# Fitting a minibinder to a carotenoid oxygenase

The surface this binder covers has two parts: a helical stretch rich in aromatic and other hydrophobic side chains, and a nearby loop. The target is a carotenoid oxygenase from Candidatus Moranbacteria, possibly just one domain of it, and the binder is a helical protein of 75 residues.

Target sequence: MDTQKKTIIFDLDGTLVNIEPIFFTIVNVLAEEFHFSPIRSEEIPAIKKLHLKNLIWKRLGWRIFFLPQILKRGREEYTKVAPIVPLFTGMKDILIKLHTQNCRIGIVSSSKEETIKIIIDKNNLPIDFFYHGKLFNKAQSLKEALKKEKLLLSETIYIGDEVRDIEACRKIGLDIISVSWGLNSKEALISTGQENIMDTPAELLTKLRID

Starting binder: MDDDETEEIIIDLIIELLELAEDRDDDDGPESEETNRRIDYLLPKLARLLSRRGEGMKKFFRRFIRDLLEMRRRQ

Co-folded model of the target and the binder:
Amino acid sequence: MDTQKKTIIFDLDGTLVNIEPIFFTIVNVLAEEFHFSPIRSEEIPAIKKLHLKNLIWKRLGWRIFFLPQILKRGREEYTKVAPIVPLFTGMKDILIKLHTQNCRIGIVSSSKEETIKIIIDKNNLPIDFFYHGKLFNKAQSLKEALKKEKLLLSETIYIGDEVRDIEACRKIGLDIISVSWGLNSKEALISTGQENIMDTPAELLTKLRID
Amino acid sequence: MDDDETEEIIIDLIIELLELAEDRDDDDGPESEETNRRIDYLLPKLARLLSRRGEGMKKFFRRFIRDLLEMRRRQ
Repeated sequence: MDTQKKTIIFDLDGTLVNIEPIFFTIVNVLAEEFHFSPIRSEEIPAIKKLHLKNLIWKRLGWRIFFLPQILKRGREEYTKVAPIVPLFTGMKDILIKLHTQNCRIGIVSSSKEETIKIIIDKNNLPIDFFYHGKLFNKAQSLKEALKKEKLLLSETIYIGDEVRDIEACRKIGLDIISVSWGLNSKEALISTGQENIMDTPAELLTKLRID
Repeated sequence: MDDDETEEIIIDLIIELLELAEDRDDDDGPESEETNRRIDYLLPKLARLLSRRGEGMKKFFRRFIRDLLEMRRRQ
């Protein structure tokens, strides 16, 4: 039987927050502003199979040199809509149940701390700590969060929706559960050899051994 | 080395440089110095690879360096 974890760290976008329609809307605003090809809905299944690096290169090509400006603008646009971004159904209930069982709950997200705080406050989420993490080096961000919060790897688990989450956790020896309802497809998650993939919040509750 | 392998190396260098710029070590300690040494090591490599792609790439590279340094200063 698995030992119940004392701390659960969540990714925000694509794990707690149903970001996908807003993500593509923002990308398409940026596509017009920076003159790269907009994403069409028929492309989305293929895009969800890609590692973030490959998506960026495929979309931007030589415009990758504008990526710092594109990211800044994307974060500004997300902050504007953060008050209305929906959670995935069932995820607030999971957080409440973890809280009532005295689990510590954290968020590590590439979104700005301002954006994370807006989402926490708007939804009255029982979050004990949150950090802005590095977009391209999530392993370092998770290491820093573990150090700052004095967390033991054996007592901590990460919940994320992308291939890069799996890679980051493997680098630092942190347990991870992957969710298939986020930005990367289940097929992409399986291709990493990941076995702990949950298809629904109900499955996640069972896996975390909470009722 | 063929063009596909060169492009993959370019992508990896750009992403690593962005990763290093996101690493906001504001104190002047050893970690900040190590990050700056890594950036100084990688930029000439990227410049050399881009020199094969024409004069337009030099303009974009200079802008990228400026934005990279701006990212590192923000905190």

All structures and binding outcomes here are predictions from modeled interfaces, not measurements. Each candidate adds substitutions to the reference, the best design so far.

## Helix 1 and the middle of the binder

The first candidate combines E22H and R74Y. Binder E22 lies against the target's K134 and L135 and hydrogen-bonds to the backbone of L135 and F136, while R74 has no lasting contact. With both introduced, predicted affinity falls. No reliable bound structure emerges. Histidine may be a poor stand-in for a carboxylate at this loop, though R74Y could also contribute.

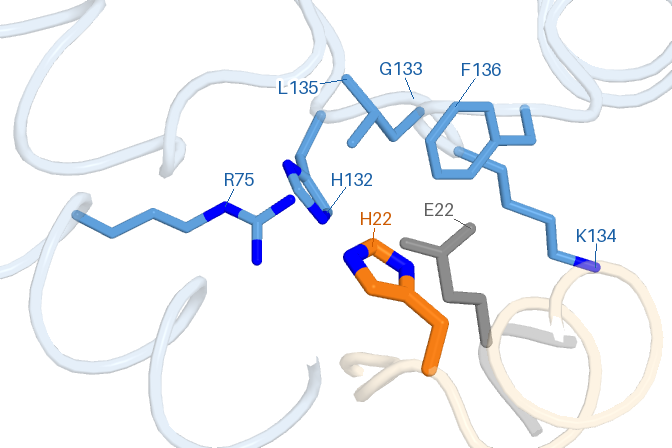
E22H near target R75, K134, L135 and F136, with the old side chain gray, the new one orange and target residues blue. Throughout, dashed lines are the polar contacts of just the one model drawn; some don't hold up in repeat predictions, and the text doesn't count them.

Next come I15L and L50K. Binder I15 rests on target K53 and F136, and L50, in helix 2, on target F65. The binding prediction is weaker than for the reference, and the binder's placement is again uncertain. Lysine brings a charge to a hydrophobic contact, a plausible cost, and leucine changes the shape presented to F136.

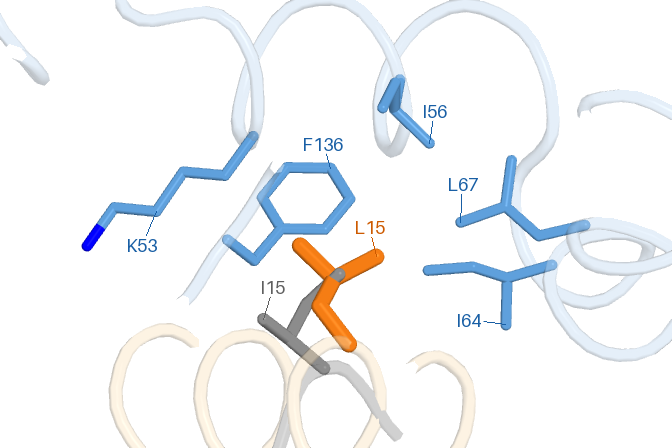
I15L beside target K53, I56, I64, L67 and F136.

L18F and M57V alter a leucine touching target L67, P68 and F136 and a helix 3 methionine touching target W62. The pair greatly enhances predicted affinity and becomes the reference. F18 meets P68 and L71, and V57 stays on W62. Elsewhere, binder E8 gains a salt bridge to K53, L50 reaches W62, and E19 hydrogen-bonds to the F136 backbone, although E19 and E22 give up other loop contacts. The binder may be settling differently as a whole, and neither substitution can take sole credit.

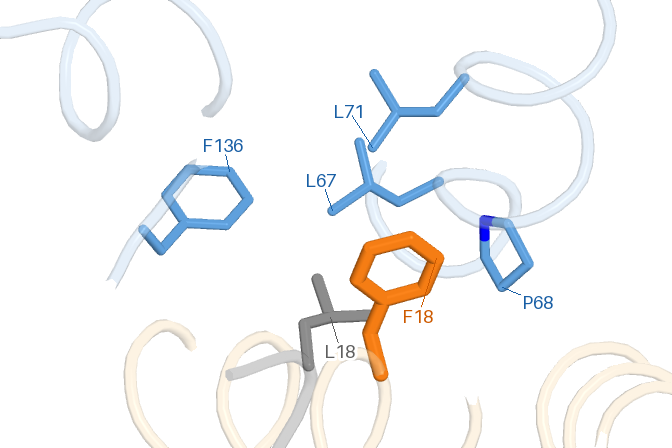
L18F among target L67, P68, L71 and F136.

The following candidate carries E8S and R53L. Binder E8 makes that salt bridge with target K53, and binder R53, in a loop, leans on target W62. The prediction is a large regression from the reference. No dependable structure shows why, but serine cannot form the salt bridge, and leucine lacks the long, positively charged side chain that often sits well against tryptophan.

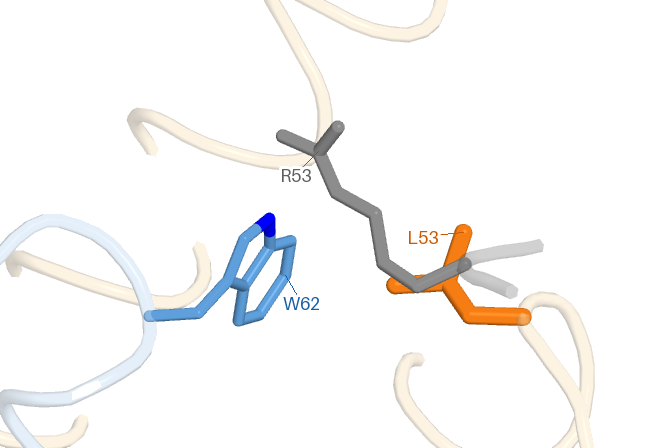
R53L next to target W62.

D12E and I15F both concern target K53: binder D12 pairs with its charge, while I15 touches it and F136. There is reason to expect much weaker binding. F15 spreads onto target I56 and I64, but E12 holds no stable contact, and both E8's salt bridge and E19's hydrogen bond to F136 disappear. The ring may displace its neighbors, so wider hydrophobic contact comes at the expense of polar pairings.

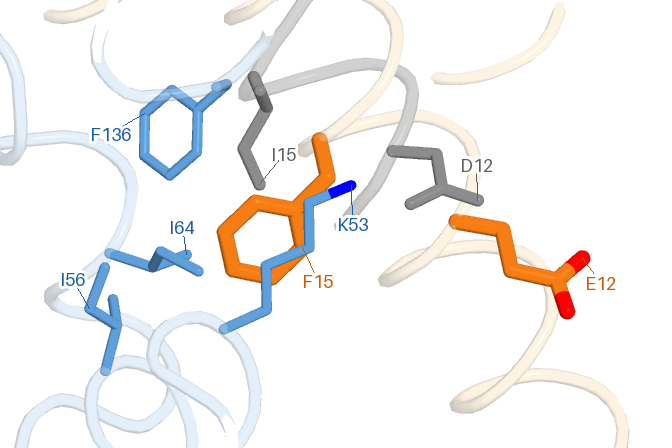
I15F and D12E with target K53, I56, I64 and F136.

## Around the target's W62, F65 and P68

F18T and F60L replace two binder phenylalanines, F18 on target P68 and L71, and F60 on target W62, R63, F65 and F66. Judged against the reference, they confer improved predicted binding, and both are carried forward. T18 touches L67 and P68, and L60 keeps the aromatic partners. Binder I11 now reaches I64, and E19 reaches L135. Smaller side chains may let the helices nestle closer. Evidently position 18 does not need a ring.

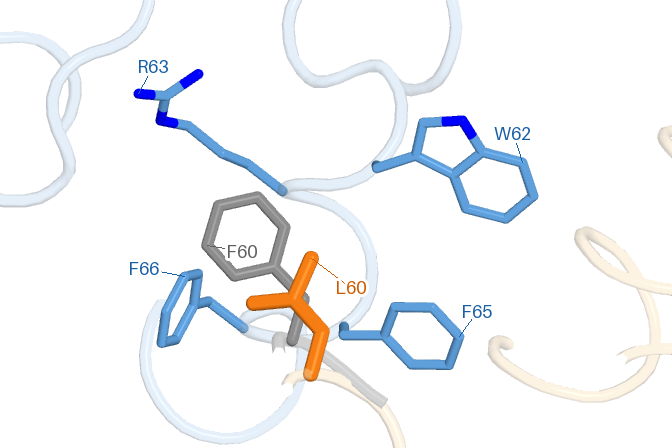
F60L against target W62, R63, F65 and F66.

I14V, R63H and D67T arrive together. Binder I14 sits on target I64 and F65, binder R63 lies against F66, and D67 only grazes Q69. With these introduced, modeled affinity rises, making this the new reference. V14 keeps the same partners and H63 stays on F66. Both H63 and T67 hydrogen-bond to Q69, and T67 also touches P68. Compact polar groups seem to suit the glutamine, though the gain belongs to the set.

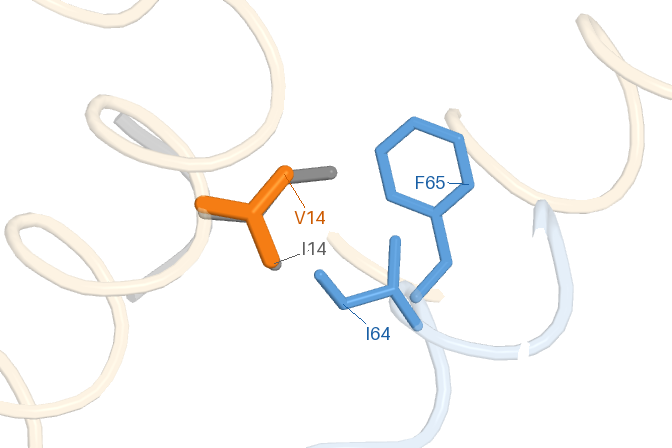
I14V facing target I64 and F65.

The next candidate has E7Y, L60I and F61V. Binder E7 touches target W57, L60 spans W62, F65 and F66, and F61 contacts F65. The computed verdict is weakened binding. Y7 adds W62, V61 stays on F65 and binder L46 joins it, but I60 retains only F65. Isoleucine branches closer to the backbone than leucine or phenylalanine, which may keep it from spanning the aromatic cluster.

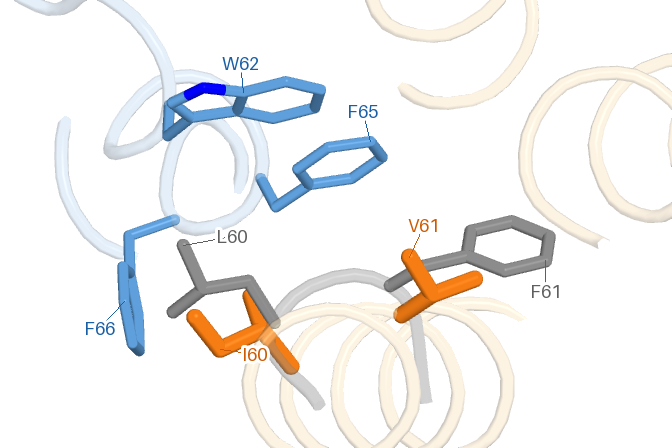
L60I and F61V near target W62, F65 and F66.

I11A, D23S and H63I change three different contacts. Binder I11 touches target K53, W57 and I64, D23 forms a salt bridge with K134, and H63 engages F66 and Q69. The set is roughly neutral for predicted affinity, so the reference stands. A11 keeps only W57, S23 hardly reaches K134, and I63 keeps F66 without the Q69 hydrogen bond. Those lost interactions may be dispensable, or offset by binder I15 newly meeting L67.

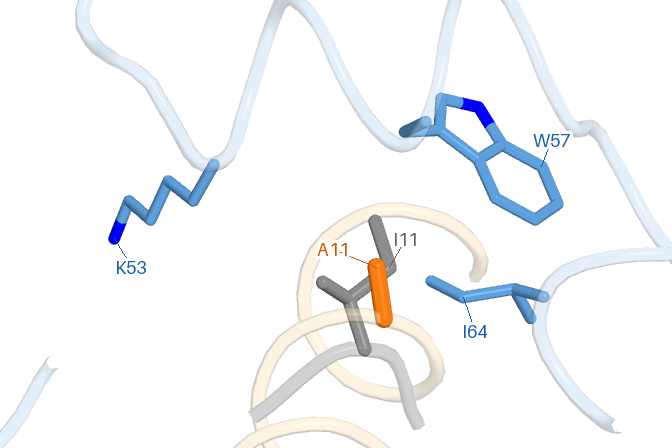
I11A alongside target K53, W57 and I64.

## The K134–N137 loop and the hydrophobic patch

E19D comes with R53V. Binder E19 now lies along target K134, L135 and F136, hydrogen-bonding to the backbone of L135, F136 and N137, and R53 still rests on W62. The prediction is a step back from the reference. D19 loses L135 altogether, V53 scarcely reaches W62, and binder M71 leaves P68. Both replacements are shorter, so lost reach is a likely cause.

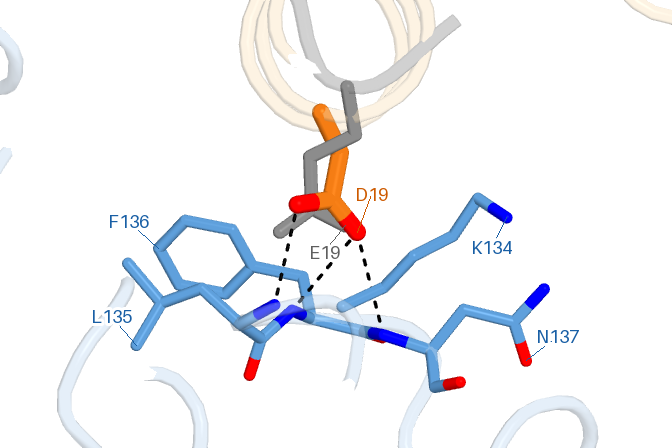
E19D at the target loop of K134, L135, F136 and N137.

Another candidate joins V14W, T18D and D23Q. Binder V14 contacts target I64 and F65, T18 contacts L67 and P68, and D23 pairs with K134. Binding is expected to be far weaker, and the complex cannot be modeled with confidence. Tryptophan may overcrowd position 14, while aspartate puts a charge where uncharged leucine, phenylalanine and threonine all fit. The lost salt bridge is a weaker suspect, since the D23S candidate holds level without it.

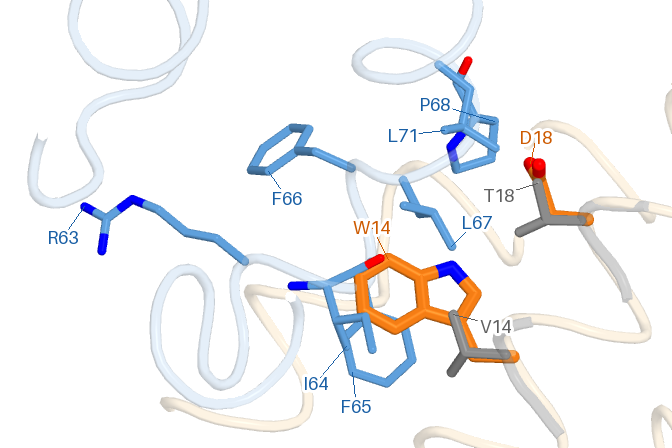
V14W and T18D, overlaid on the earlier design's pose, with target I64, F65, L67 and P68.

R53S and F64K replace the binder's arginine on target W62 and its phenylalanine on target F65 and P68. Compared with the reference, they confer sharply diminished predicted binding. The bound arrangement is unresolved, but lysine probably suits that nonpolar surface poorly. Every candidate replacing R53 has also fallen behind, though always with another substitution present.

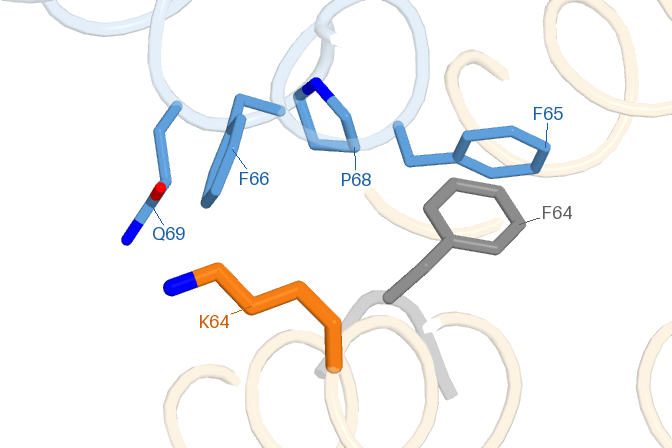
F64K near target F65, F66, P68 and Q69.

In the E22D and L50F candidate, the old glutamate is by now salt-bridged to target R75, and the old leucine touches target W62 and F65. With this pair introduced, computed affinity drops steeply. D22 preserves the salt bridge, whereas F50 loses W62. Binder M71 also leaves P68 as V14 gains L67. A rigid ring may fit poorly between the target's aromatics, but these modest shifts do not fully explain so large a drop.

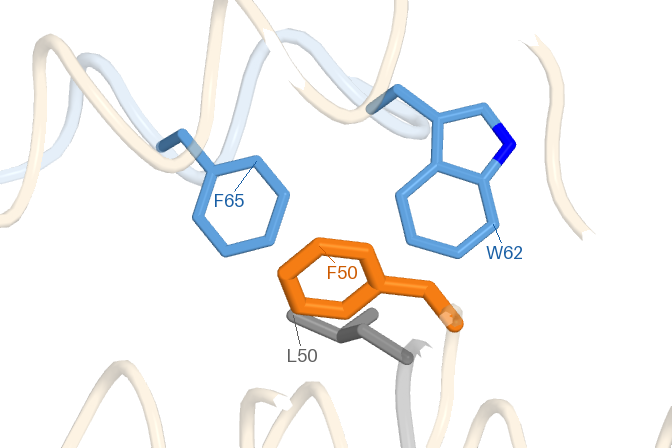
L50F beside target W62 and F65.

V14P and E19Q alter the binder's valine on target I64 and F65 and its glutamate on the target loop. The call is weaker predicted binding. P14 keeps its partners, but binder I11 loses K53 and I64, perhaps because proline distorts helix 1. Q19 loses the hydrogen bond to N137 and its packing against L135. Together with E19D, this suggests that the loop prefers both glutamate's length and its charge.

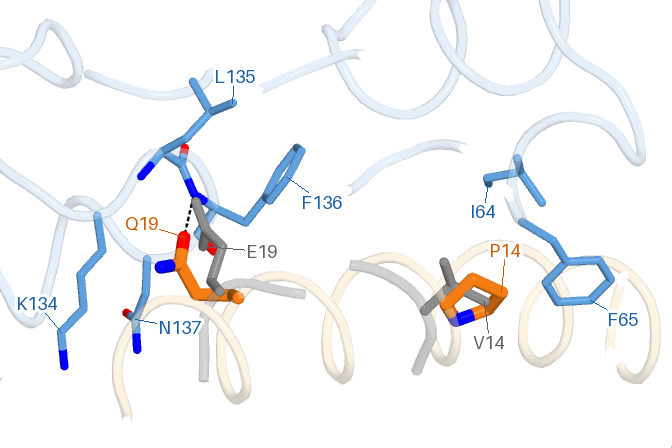
E19Q and V14P with target I64, F65, K134, L135, F136 and N137.

E33A and F64Y pair a helix 2 glutamate that has no persistent target contact with the binder phenylalanine on F65 and P68. They leave predicted affinity essentially unchanged, and the reference stays. A33 makes no lasting contact either, and Y64 touches the same residues as before. Unlike lysine, tyrosine preserves the aromatic face, which is probably what matters here.

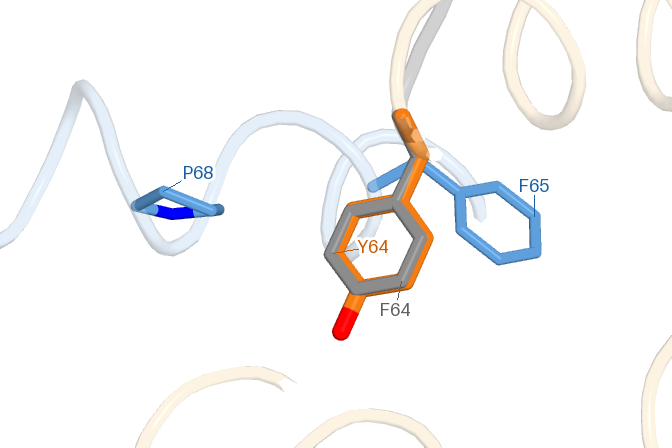
F64Y against target F65 and P68.

## The whole interface

The best design is the one produced by I14V, R63H and D67T, which also inherits T18, V57 and L60. Its interface is modeled confidently, and it is predicted to bind far better than the start.

Final binder: MDDDETEEIIIDLVIELTELAEDRDDDDGPESEETNRRIDYLLPKLARLLSRRGEGVKKLFRHFIRTLLEMRRRQ

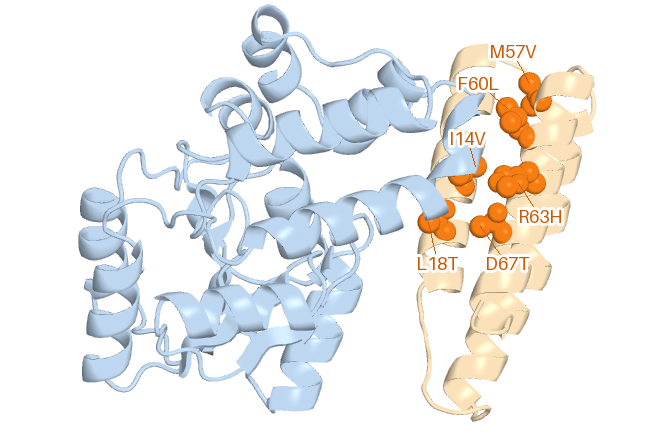
The final complex, with the target pale blue, the binder pale orange and side chains that differ from the start as orange spheres.

Since substitutions always come in groups, single-position preferences are inferences. The predictions favor covering the target's W62, I64, F65, F66 and P68 with well-fitted, uncharged side chains: valine at binder positions 14 and 57, threonine at 18, leucine at 50 and 60, and phenylalanine or tyrosine at 64. They also favor keeping I15 against F136 and R53 against W62.

Around that center, they favor binder E8 and D12 at target K53, E19 along the loop backbone, and E22 near R75. H63 and T67 complement Q69, although positions 11, 23 and 63 appear forgiving.

The predictions argue against charges at 18, 50 or 64, large rings at 14, 15 or 50, proline within helix 1, isoleucine at 60, and shorter side chains at 19, 22 or 53. On this surface, shape and reach appear to matter more than added bulk.